# Side-chain swaps in a nanobody against acylphosphatase

The target is an acylphosphatase from Verrucomicrobiota.

Target sequence: MKAVQVFYEGRVQGVGFRYSVRQIAKGFNVTGWVRNLADGRVELQVSGEAEEVSAFLEGIRQSDLGSLIKKESENALATPPDSRCATGGGFGRDQSARQQ

Starting nanobody (both chains numbered sequentially): QVQLQESGGGVVGPGGSLRLACAFSGRTSNIQSIAWFRQTPGEERDFVAAIAWSDGSTSYGDFVEGRFTITRDNAKNTVNLQMNFLKPEDTADYYCAAFLRPSRIRFSLYWGQGTQVTVSS

A model of the two together, with the target as the first chain:
């Protein structure tokens, strides 16, 4: 299991970035959430098997979103994110199953 | 690539209904989902509704509160948004977006041009 926090800077707000990250996440076995920050950044917190988390983050960079990102900063998390705590920004198969 | 064209916007009184359509064409084989967003001046685009291609499942933004229904019409290559019980706060430009996944790590997002919905008394 790997849990990371990532901050994105660039033209990342007001362009469907958060929803796109959630759609990209559906191709990977990962759980987390994404939100806009008041300073114009986007914050992603994500957990899963290390290879799935790494592939997900690379998927974001290789997507159409990648050209919007000017800076990406990654930090390790001690505790995996709970996708239920993110208003509208959560993703993960466990969240979907539990809410149905 | 995928092309999207919205239609069905207009002016309606509070409590009224509108039906938006998103016509999609082009390379549609890799569509993962089609969604509706809305935007008021000076704000971000807010998620309204989405329909997944894999199983037809739907999702809605919290503000929808059961008033809108998203459906897919395979015969017409459209995704429709039925909007009932409209309120003045629903006034916005409505955009459809297509989310394509040609491979596990490749993802593309295409936007329509938008259609205006105005709810006024």
């Amino acid at each position: 299991m790997k849990a990371v926090q990532v901050f994105y800077e660039g033209r990342v707000q007001g362009v469907g970035f958060r929803y796109s990250v959630r759609q990209i996440a559906k191709g990977f076995n990962v759980t987390g959430w994404v939100r806009n920050l008041a300073d114009g950044r986007v914050e992603l917190q994500v957990s899963g098997e290390a290879e799935e988390v790494s592939a997900f983050l690379e998927g974001i960079r290789q997507s159409d979103l990648g050209s919007l990102i000017k800076k990406e900063s990654e930090n390790a998390l001690a505790t995996p994110p709970d996708s239920r705590c993110a208003t509208g920004g959560g993703f993960g198969r466990d969240q979907s199953a539990r809410q149905q | 690539q995928v092309q999207l064209q919205e239609s069905g916007g207009g002016v309606v009184g509070p409590g009224g209904s509108l039906r938006l359509a998103c016509a999609f064409s082009g390379r549609t084989s890799n569509i993962q989902s089609i969604a509706w967003f809305r935007q008021t001046p000076g704000e971000e685009r807010d998620f309204v509704a989405a329909i997944a291609w894999s199983d037809g499942s739907t999702s809605y933004g919290d503000f929808v509160e059961g008033r809108f229904t998203i459906t897919r019409d395979n015969a017409k290559n459209t995704v429709n948004l039925q909007m009932n019980f409209l309120k003045p706060e629903d006034t916005a430009d409505y955009y459809c977006a297509a989310f394509l996944r040609p491979s596990r790590i490749r993802f593309s997002l295409y936007w329509g041009q938008g259609t205006q919905v105005t709810v006024s008394s």

All structures and outcomes here were computed rather than measured, with each predicted complex judged at its interface.

## Candidate 1: R101S/L109N

Both swaps fell in the nanobody's CDR3. R101 hydrogen-bonded to the backbone of target Q23 and I24 and lay against I24, while the backbone of L109 hydrogen-bonded to target D64.

The pair was computed to be unfavorable, and the starting design remained the parent. The complex could not be modelled with confidence. Serine is probably too short to reproduce arginine's bonds, although L109N may also have contributed.

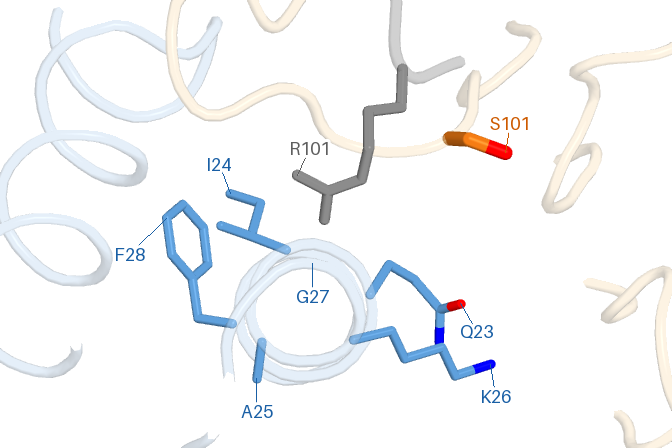
R101S near target Q23, I24 and G27, with the old side chain gray, the new one orange and target residues blue. These views use one predicted model apiece and draw its polar contacts as dashes; the text goes by what most predictions agree on, which may be fewer bonds.

## Candidate 2: T58E

This swap put a negative charge in CDR2, replacing a threonine that had no consistent contact with the target.

The score was essentially unchanged, so the parent stayed. E58 found no steady partner either, which suggests that this side chain lay outside the interface.

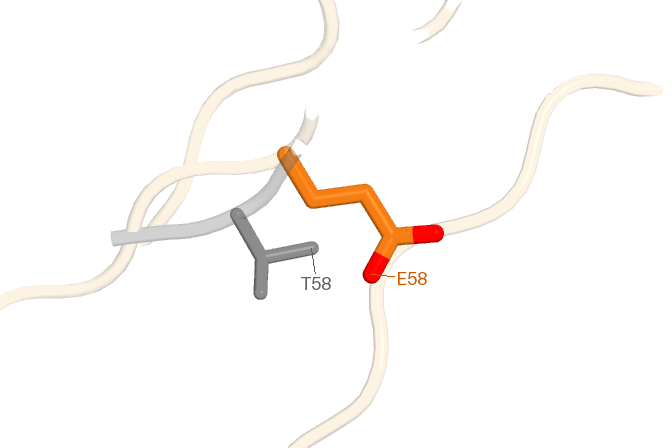
T58E, with no target residue near enough to be drawn.

## Candidate 3: R101L/F107W

Leucine replaced R101, the CDR3 hydrogen-bond donor to the backbone of target Q23 and I24. Tryptophan replaced F107, whose ring nestled among target S20, Q23, I24 and S63.

By the score, this candidate was far inferior and was dropped. No reliable pose emerged. Leucine's side chain cannot donate hydrogen bonds, and tryptophan may have been too large for the site; either could explain the result.

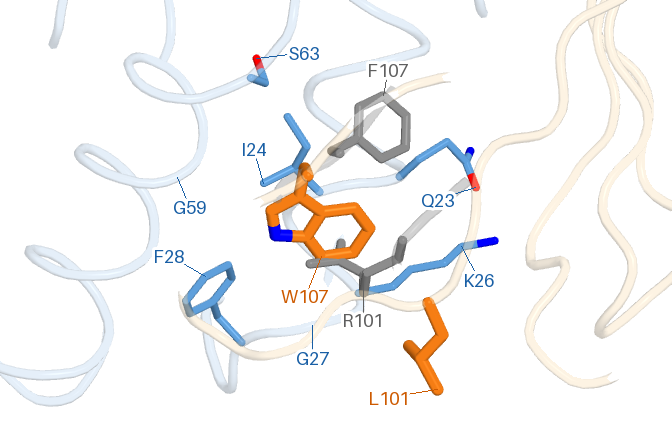
R101L/F107W beside target Q23, I24, G27 and S63.

## Candidate 4: A35S/F99Q

A35 in CDR1 only grazed target Y19, whereas F99 in CDR3 rested against target Y19, S20 and Q23. Both were given polar side chains.

The swaps were computed to be unfavorable and were not kept. The predicted docking was uncertain, leaving no new contacts to interpret. Removing the aromatic ring may have cost packing, but its effect cannot be separated from that of A35S.

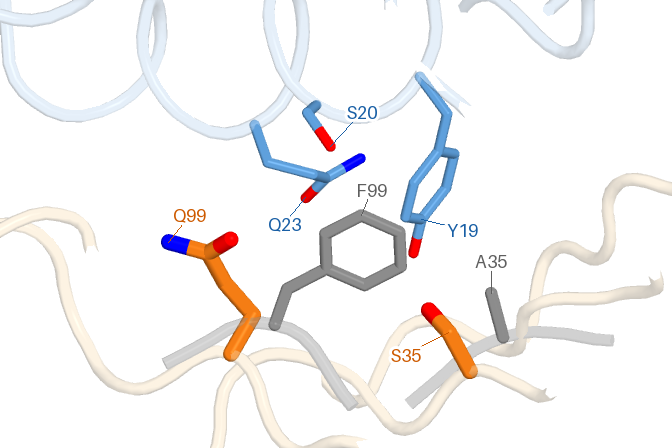
A35S/F99Q next to target Y19, S20 and Q23.

## Candidate 5: R104Y/F107I

R104 in CDR3 formed a salt bridge with target E52, hydrogen-bonded to the G27 backbone and leaned on F28. It became tyrosine, while F107, the ring against target S20, Q23, I24 and S63, became isoleucine.

The parent stood, as this combination was far inferior by the score. Its placement on the target was unresolved. Tyrosine lacks the charge to pair with E52, and branched isoleucine may have fitted poorly where a flat ring had been.

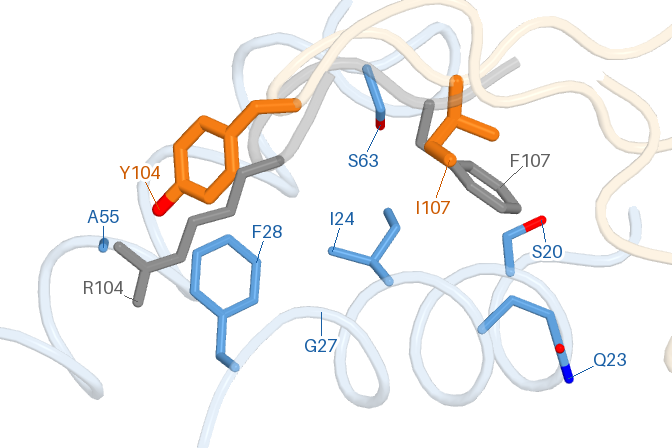
R104Y/F107I with target Q23, I24, G27, F28 and S63.

## Candidate 6: A50P/F99L

A50 in CDR2 touched target Y19, and F99 in CDR3 covered target Y19, S20 and Q23. Both replacements were nonpolar.

The computed effect was unfavorable, and the swaps were discarded. The model gave no trustworthy arrangement of the two proteins. Proline restricts the backbone and lacks an amide hydrogen, so it may have disturbed the strand at position 50, though leucine could also have been responsible.

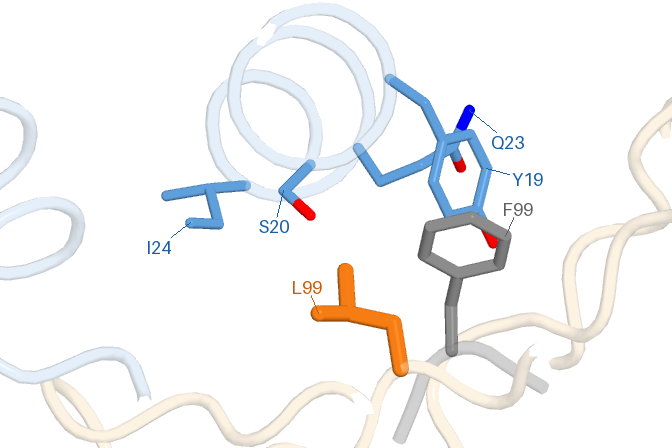
F99L beside target Y19, S20, Q23 and I24.

## Candidate 7: I105V

I105 in CDR3 made a hydrophobic contact with target F28. Valine shortened the side chain by one carbon.

The score hardly moved, and the parent was retained. V105 still reached F28, and framework R45 picked up a contact with target G14. The extra carbon of isoleucine apparently added little.

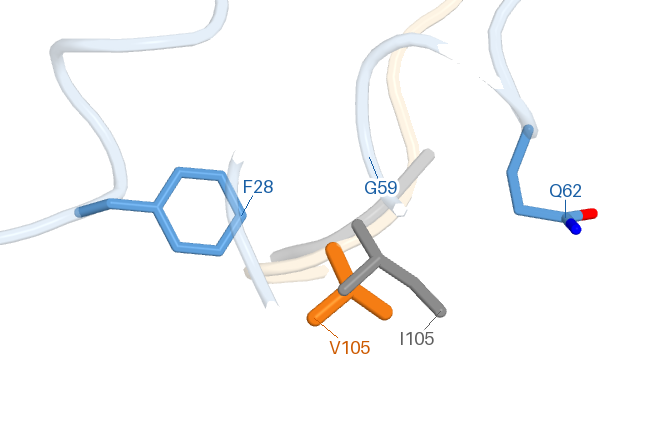
I105V near target F28, G59 and Q62.

## Candidate 8: A35W/R101E

Tryptophan replaced A35, the CDR1 residue that lightly brushed target Y19. Glutamate reversed the charge of R101, which bonded to the backbone of target Q23 and I24.

This pair was computed to be strongly unfavorable and was set aside. No dependable complex was predicted. Backbone carbonyls near the end of a helix generally suit a positive donor and repel a carboxylate, which may account for the result, as might crowding by the tryptophan.

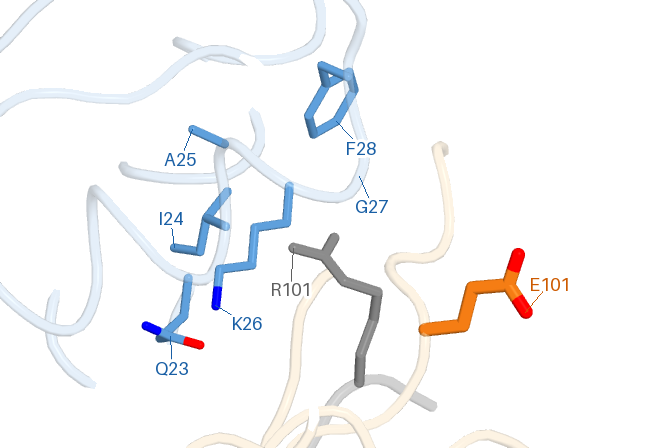
R101E facing the target segment from Q23 to F28.

## Candidate 9: R101S/F107Y

In CDR3, serine replaced R101, the partner of the target's Q23 and I24 backbone. A hydroxyl was added to F107, the ring contacting target S20, Q23, I24 and S63.

The candidate proved far inferior by the score, leaving the parent in place. Its pose was too uncertain to read. Every replacement of R101 so far had fared poorly, suggesting that the arginine mattered, but each came with a second swap. Here, burying the new hydroxyl may have added a cost.

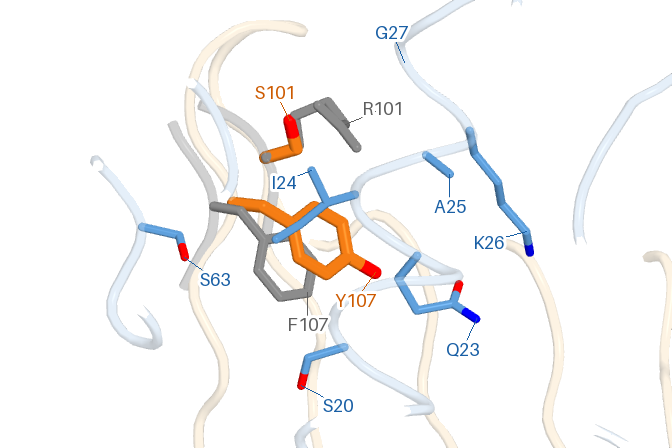
R101S/F107Y laid onto the parent's pose, near target S20, Q23, I24 and S63.

## Candidate 10: F99S/I105T

Two hydrophobic CDR3 residues became small and polar: F99, which lay over target Y19, S20 and Q23, and I105, which touched target F28.

Together they were computed to be strongly favorable, and this candidate became the parent.

The pose shifted. S99 touched and hydrogen-bonded to target Q23, while T105 had no stable contact. Nanobody S33 settled against target Y19, E44 traded its contact with target G14 for a salt bridge to R11, and F47 formed a backbone-to-backbone hydrogen bond with G14. Nanobody Q32 and R101 lost their bonds to the Q23 backbone. Removing bulk probably let the nanobody seat differently, although neither swap can be credited alone.

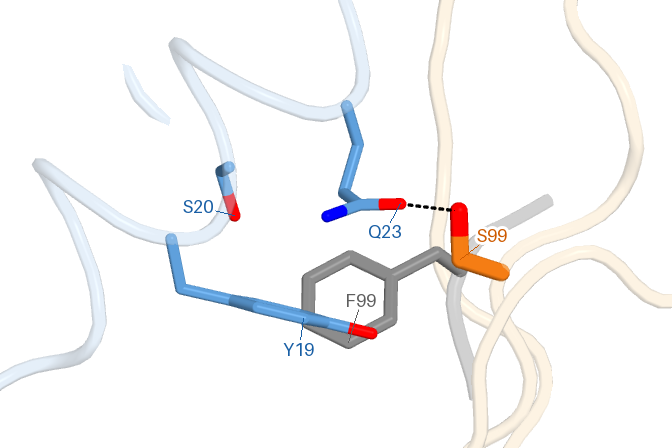
F99S alongside target Y19, S20 and Q23.

## Candidate 11: S99N/P102F

Both swaps enlarged CDR3 residues. S99 hydrogen-bonded to target Q23, and P102 sat against target K26 and G27.

The score placed this candidate far below the parent, which was kept. In a shifted pose, N99 only skimmed Y19 and Q23, and F102 made no lasting contact. Also lost were the contacts of nanobody S33 with target Y19 and E44 with target R11, and the F47 backbone bond to target G14. The swaps seem to have undone the new seating, perhaps because position 99 had little spare room.

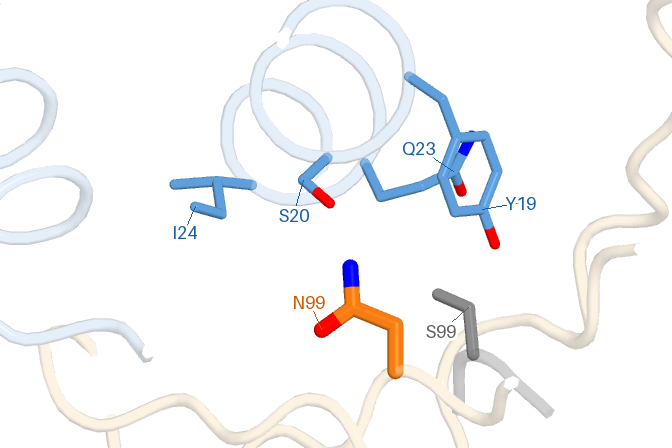
S99N near target Y19, S20, Q23 and I24.

## Candidate 12: F107Q

This time F107 in CDR3 was changed alone, exchanging the ring among target S20, Q23, I24 and S63 for a flexible amide.

The swap was computed to be highly unfavorable and was rejected. Q107 held no steady contact, and neighboring S108 lost its hydrogen bond to target D64. The ring probably both supplied packing and braced this part of the loop. Since tryptophan, isoleucine and tyrosine had also appeared only in inferior candidates, the site may favor phenylalanine's particular shape.

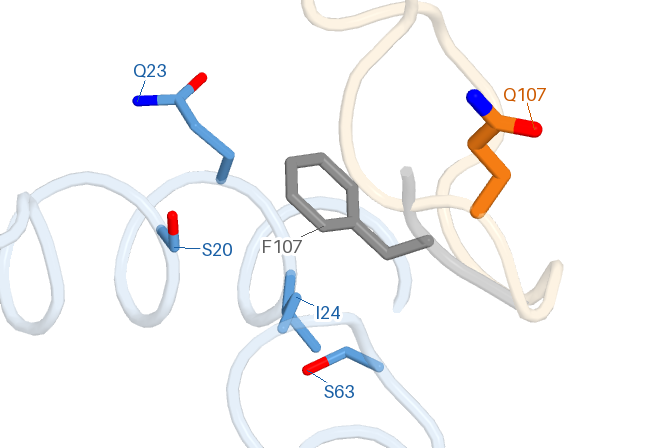
F107Q with target S20, Q23, I24 and S63.

## Candidate 13: S33G

S33 in CDR1 rested against target Y19 and hydrogen-bonded to it. Glycine removed its side chain altogether.

The result was far inferior by the score, so serine stayed. G33 retained only a faint contact with Y19. The lost bond and packing are the likely explanation, possibly compounded by glycine loosening the backbone.

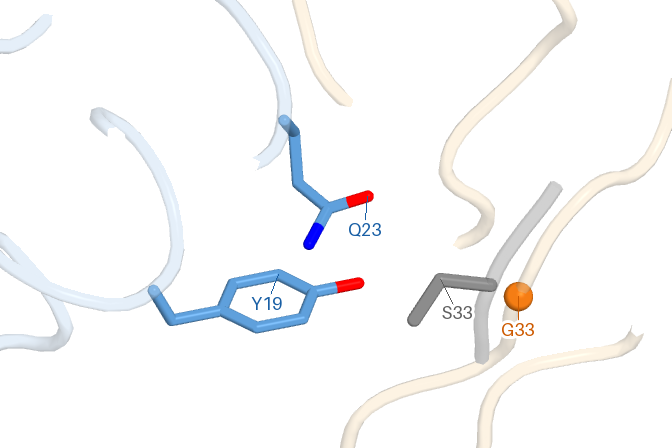
S33G beside target Y19 and Q23.

## Candidate 14: R104E

This swap reversed the charge of the CDR3 arginine that paired with target E52, lay against F28 and bonded to the G27 backbone.

It was computed to be unfavorable and was not carried forward. E104 had no regular target contact, and a new hydrogen bond from nanobody S33 to target Q23 did not compensate. Glutamate was presumably repelled by E52, and it could not replace arginine as a hydrogen-bond donor.

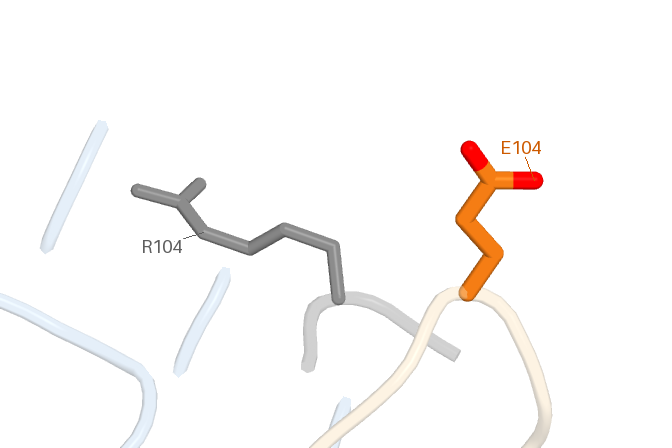
R104E with the parent laid onto the new pose and no target residue close enough to be drawn.

## Candidate 15: A35Y/P102Y

Tyrosines replaced A35 in CDR1, which by now sat against target Y19, and P102 in CDR3, which contacted target K26 and G27.

This candidate was superior by the score and took over as the parent.

The pose moved again. Y35 lay against Y19 and hydrogen-bonded to target S20, whereas Y102 had no persistent contact. Nanobody Q32 gained a contact with target Q23, and the backbones of R45 and I51 bonded to target R11 and Y19, respectively. F47 parted from Y19, and S99 lost its hold on Q23. Y35 may have used space vacated by F99, and its contacts make it the likelier contributor, but the swaps were never separated.

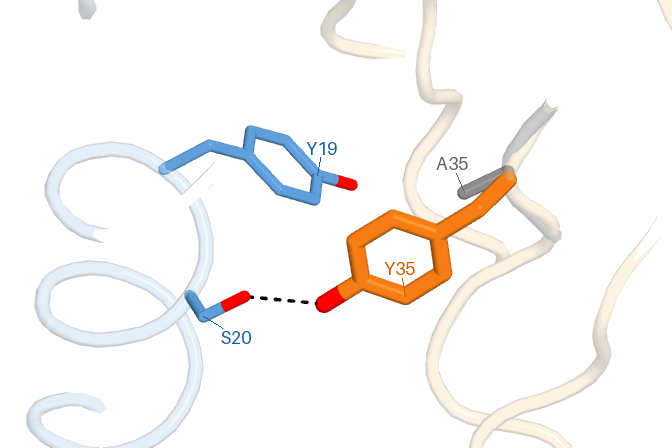
A35Y near target Y19 and S20, with the parent laid onto the new pose.

## Candidate 16: S59G

S59 in CDR2 pressed against target Y19, and glycine took away that side chain.

The change was computed to be favorable, making this the new parent. G59 only just reached target Y19 and R22, but contacts appeared elsewhere. Nanobody Q32 hydrogen-bonded to target Q23 and S57 to target K26, while D62 formed a salt bridge with target R18. Extra room or backbone freedom probably let the surrounding residues fit more closely.

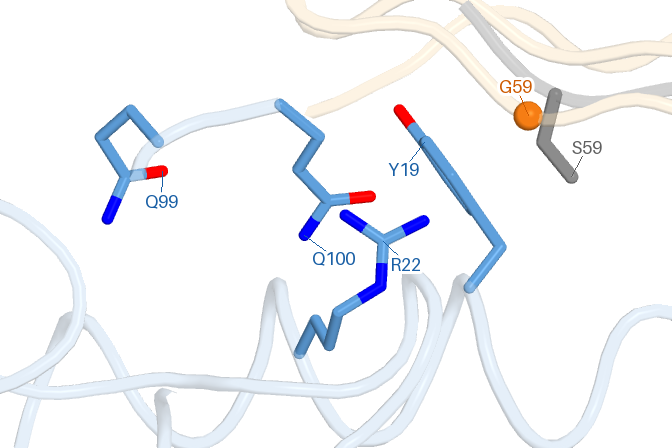
S59G next to target Y19 and R22.

## Candidate 17: A50N/R104W

Asparagine replaced A50, the CDR2 residue against target Y19. Tryptophan replaced R104, which touched target F28 and formed the salt bridge with E52.

By the score the pair was far inferior, and the parent was unchanged. The prediction did not settle on a credible pose. Tryptophan, like tyrosine and glutamate before it, could not pair with E52, and asparagine may also have crowded Y19.

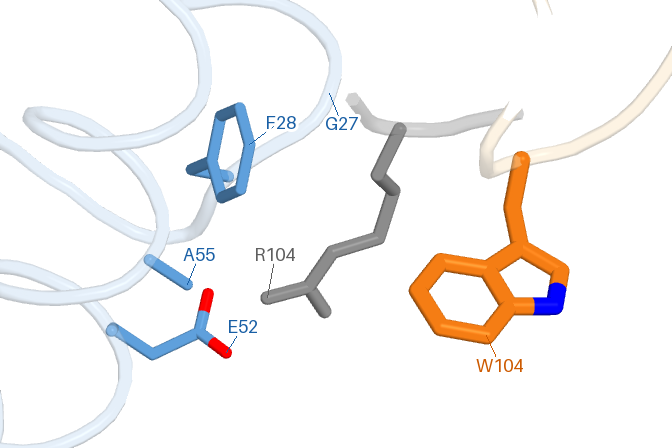
R104W laid onto the parent's pose, near target G27, F28, E52 and A55.

## What the predictions favor for this target

The best design was candidate 16, carrying A35Y/S59G/F99S/P102Y/I105T. It was far superior to the start by the score, and its interface was predicted with confidence.

Final sequence: QVQLQESGGGVVGPGGSLRLACAFSGRTSNIQSIYWFRQTPGEERDFVAAIAWSDGSTGYGDFVEGRFTITRDNAKNTVNLQMNFLKPEDTADYYCAASLRYSRTRFSLYWGQGTQVTVSS

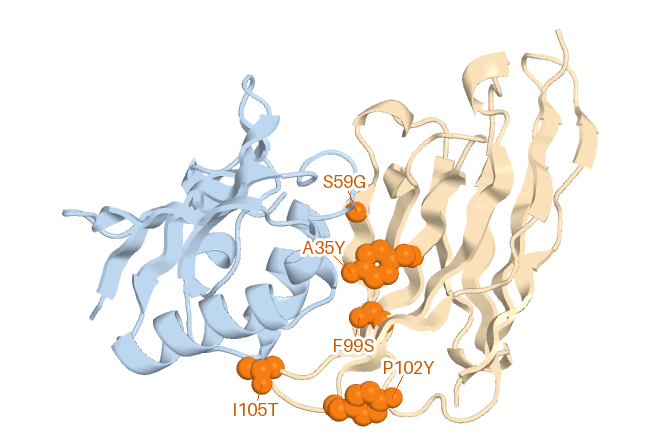
The final complex, with the target pale blue, the nanobody pale orange and side chains that differ from the start as orange spheres.

The predictions favor a close fit around target Y19. In the final model, nanobody S33 supplied a small hydrogen-bonding side chain, Y35 a ring whose hydroxyl reached target S20, and A50 compact packing, while the backbones of I51 and A52 also bonded to Y19. Nearby, small residues were favored: glycine at 59 and, on evidence from paired swaps, serine at 99.

In CDR3, the predictions favor phenylalanine at 107 against target I24 and S63, and arginine at 104 beside target F28 and E52. Arginine at 101 appears suited to the backbone of target Q23 and I24, though it was never changed alone.

Polar contacts completed the modelled interface: nanobody Q32 with target Q23, D55 and S57 with K26, D62 with R18, and T105 with Q62. The framework backbone at R45 and F47 bonded to target R11 and G14.

The predictions argue most directly against glycine at nanobody position 33, a negative charge at 104 and a flexible polar residue at 107. Less certainly, they disfavor replacing A50 or R101, or enlarging S99.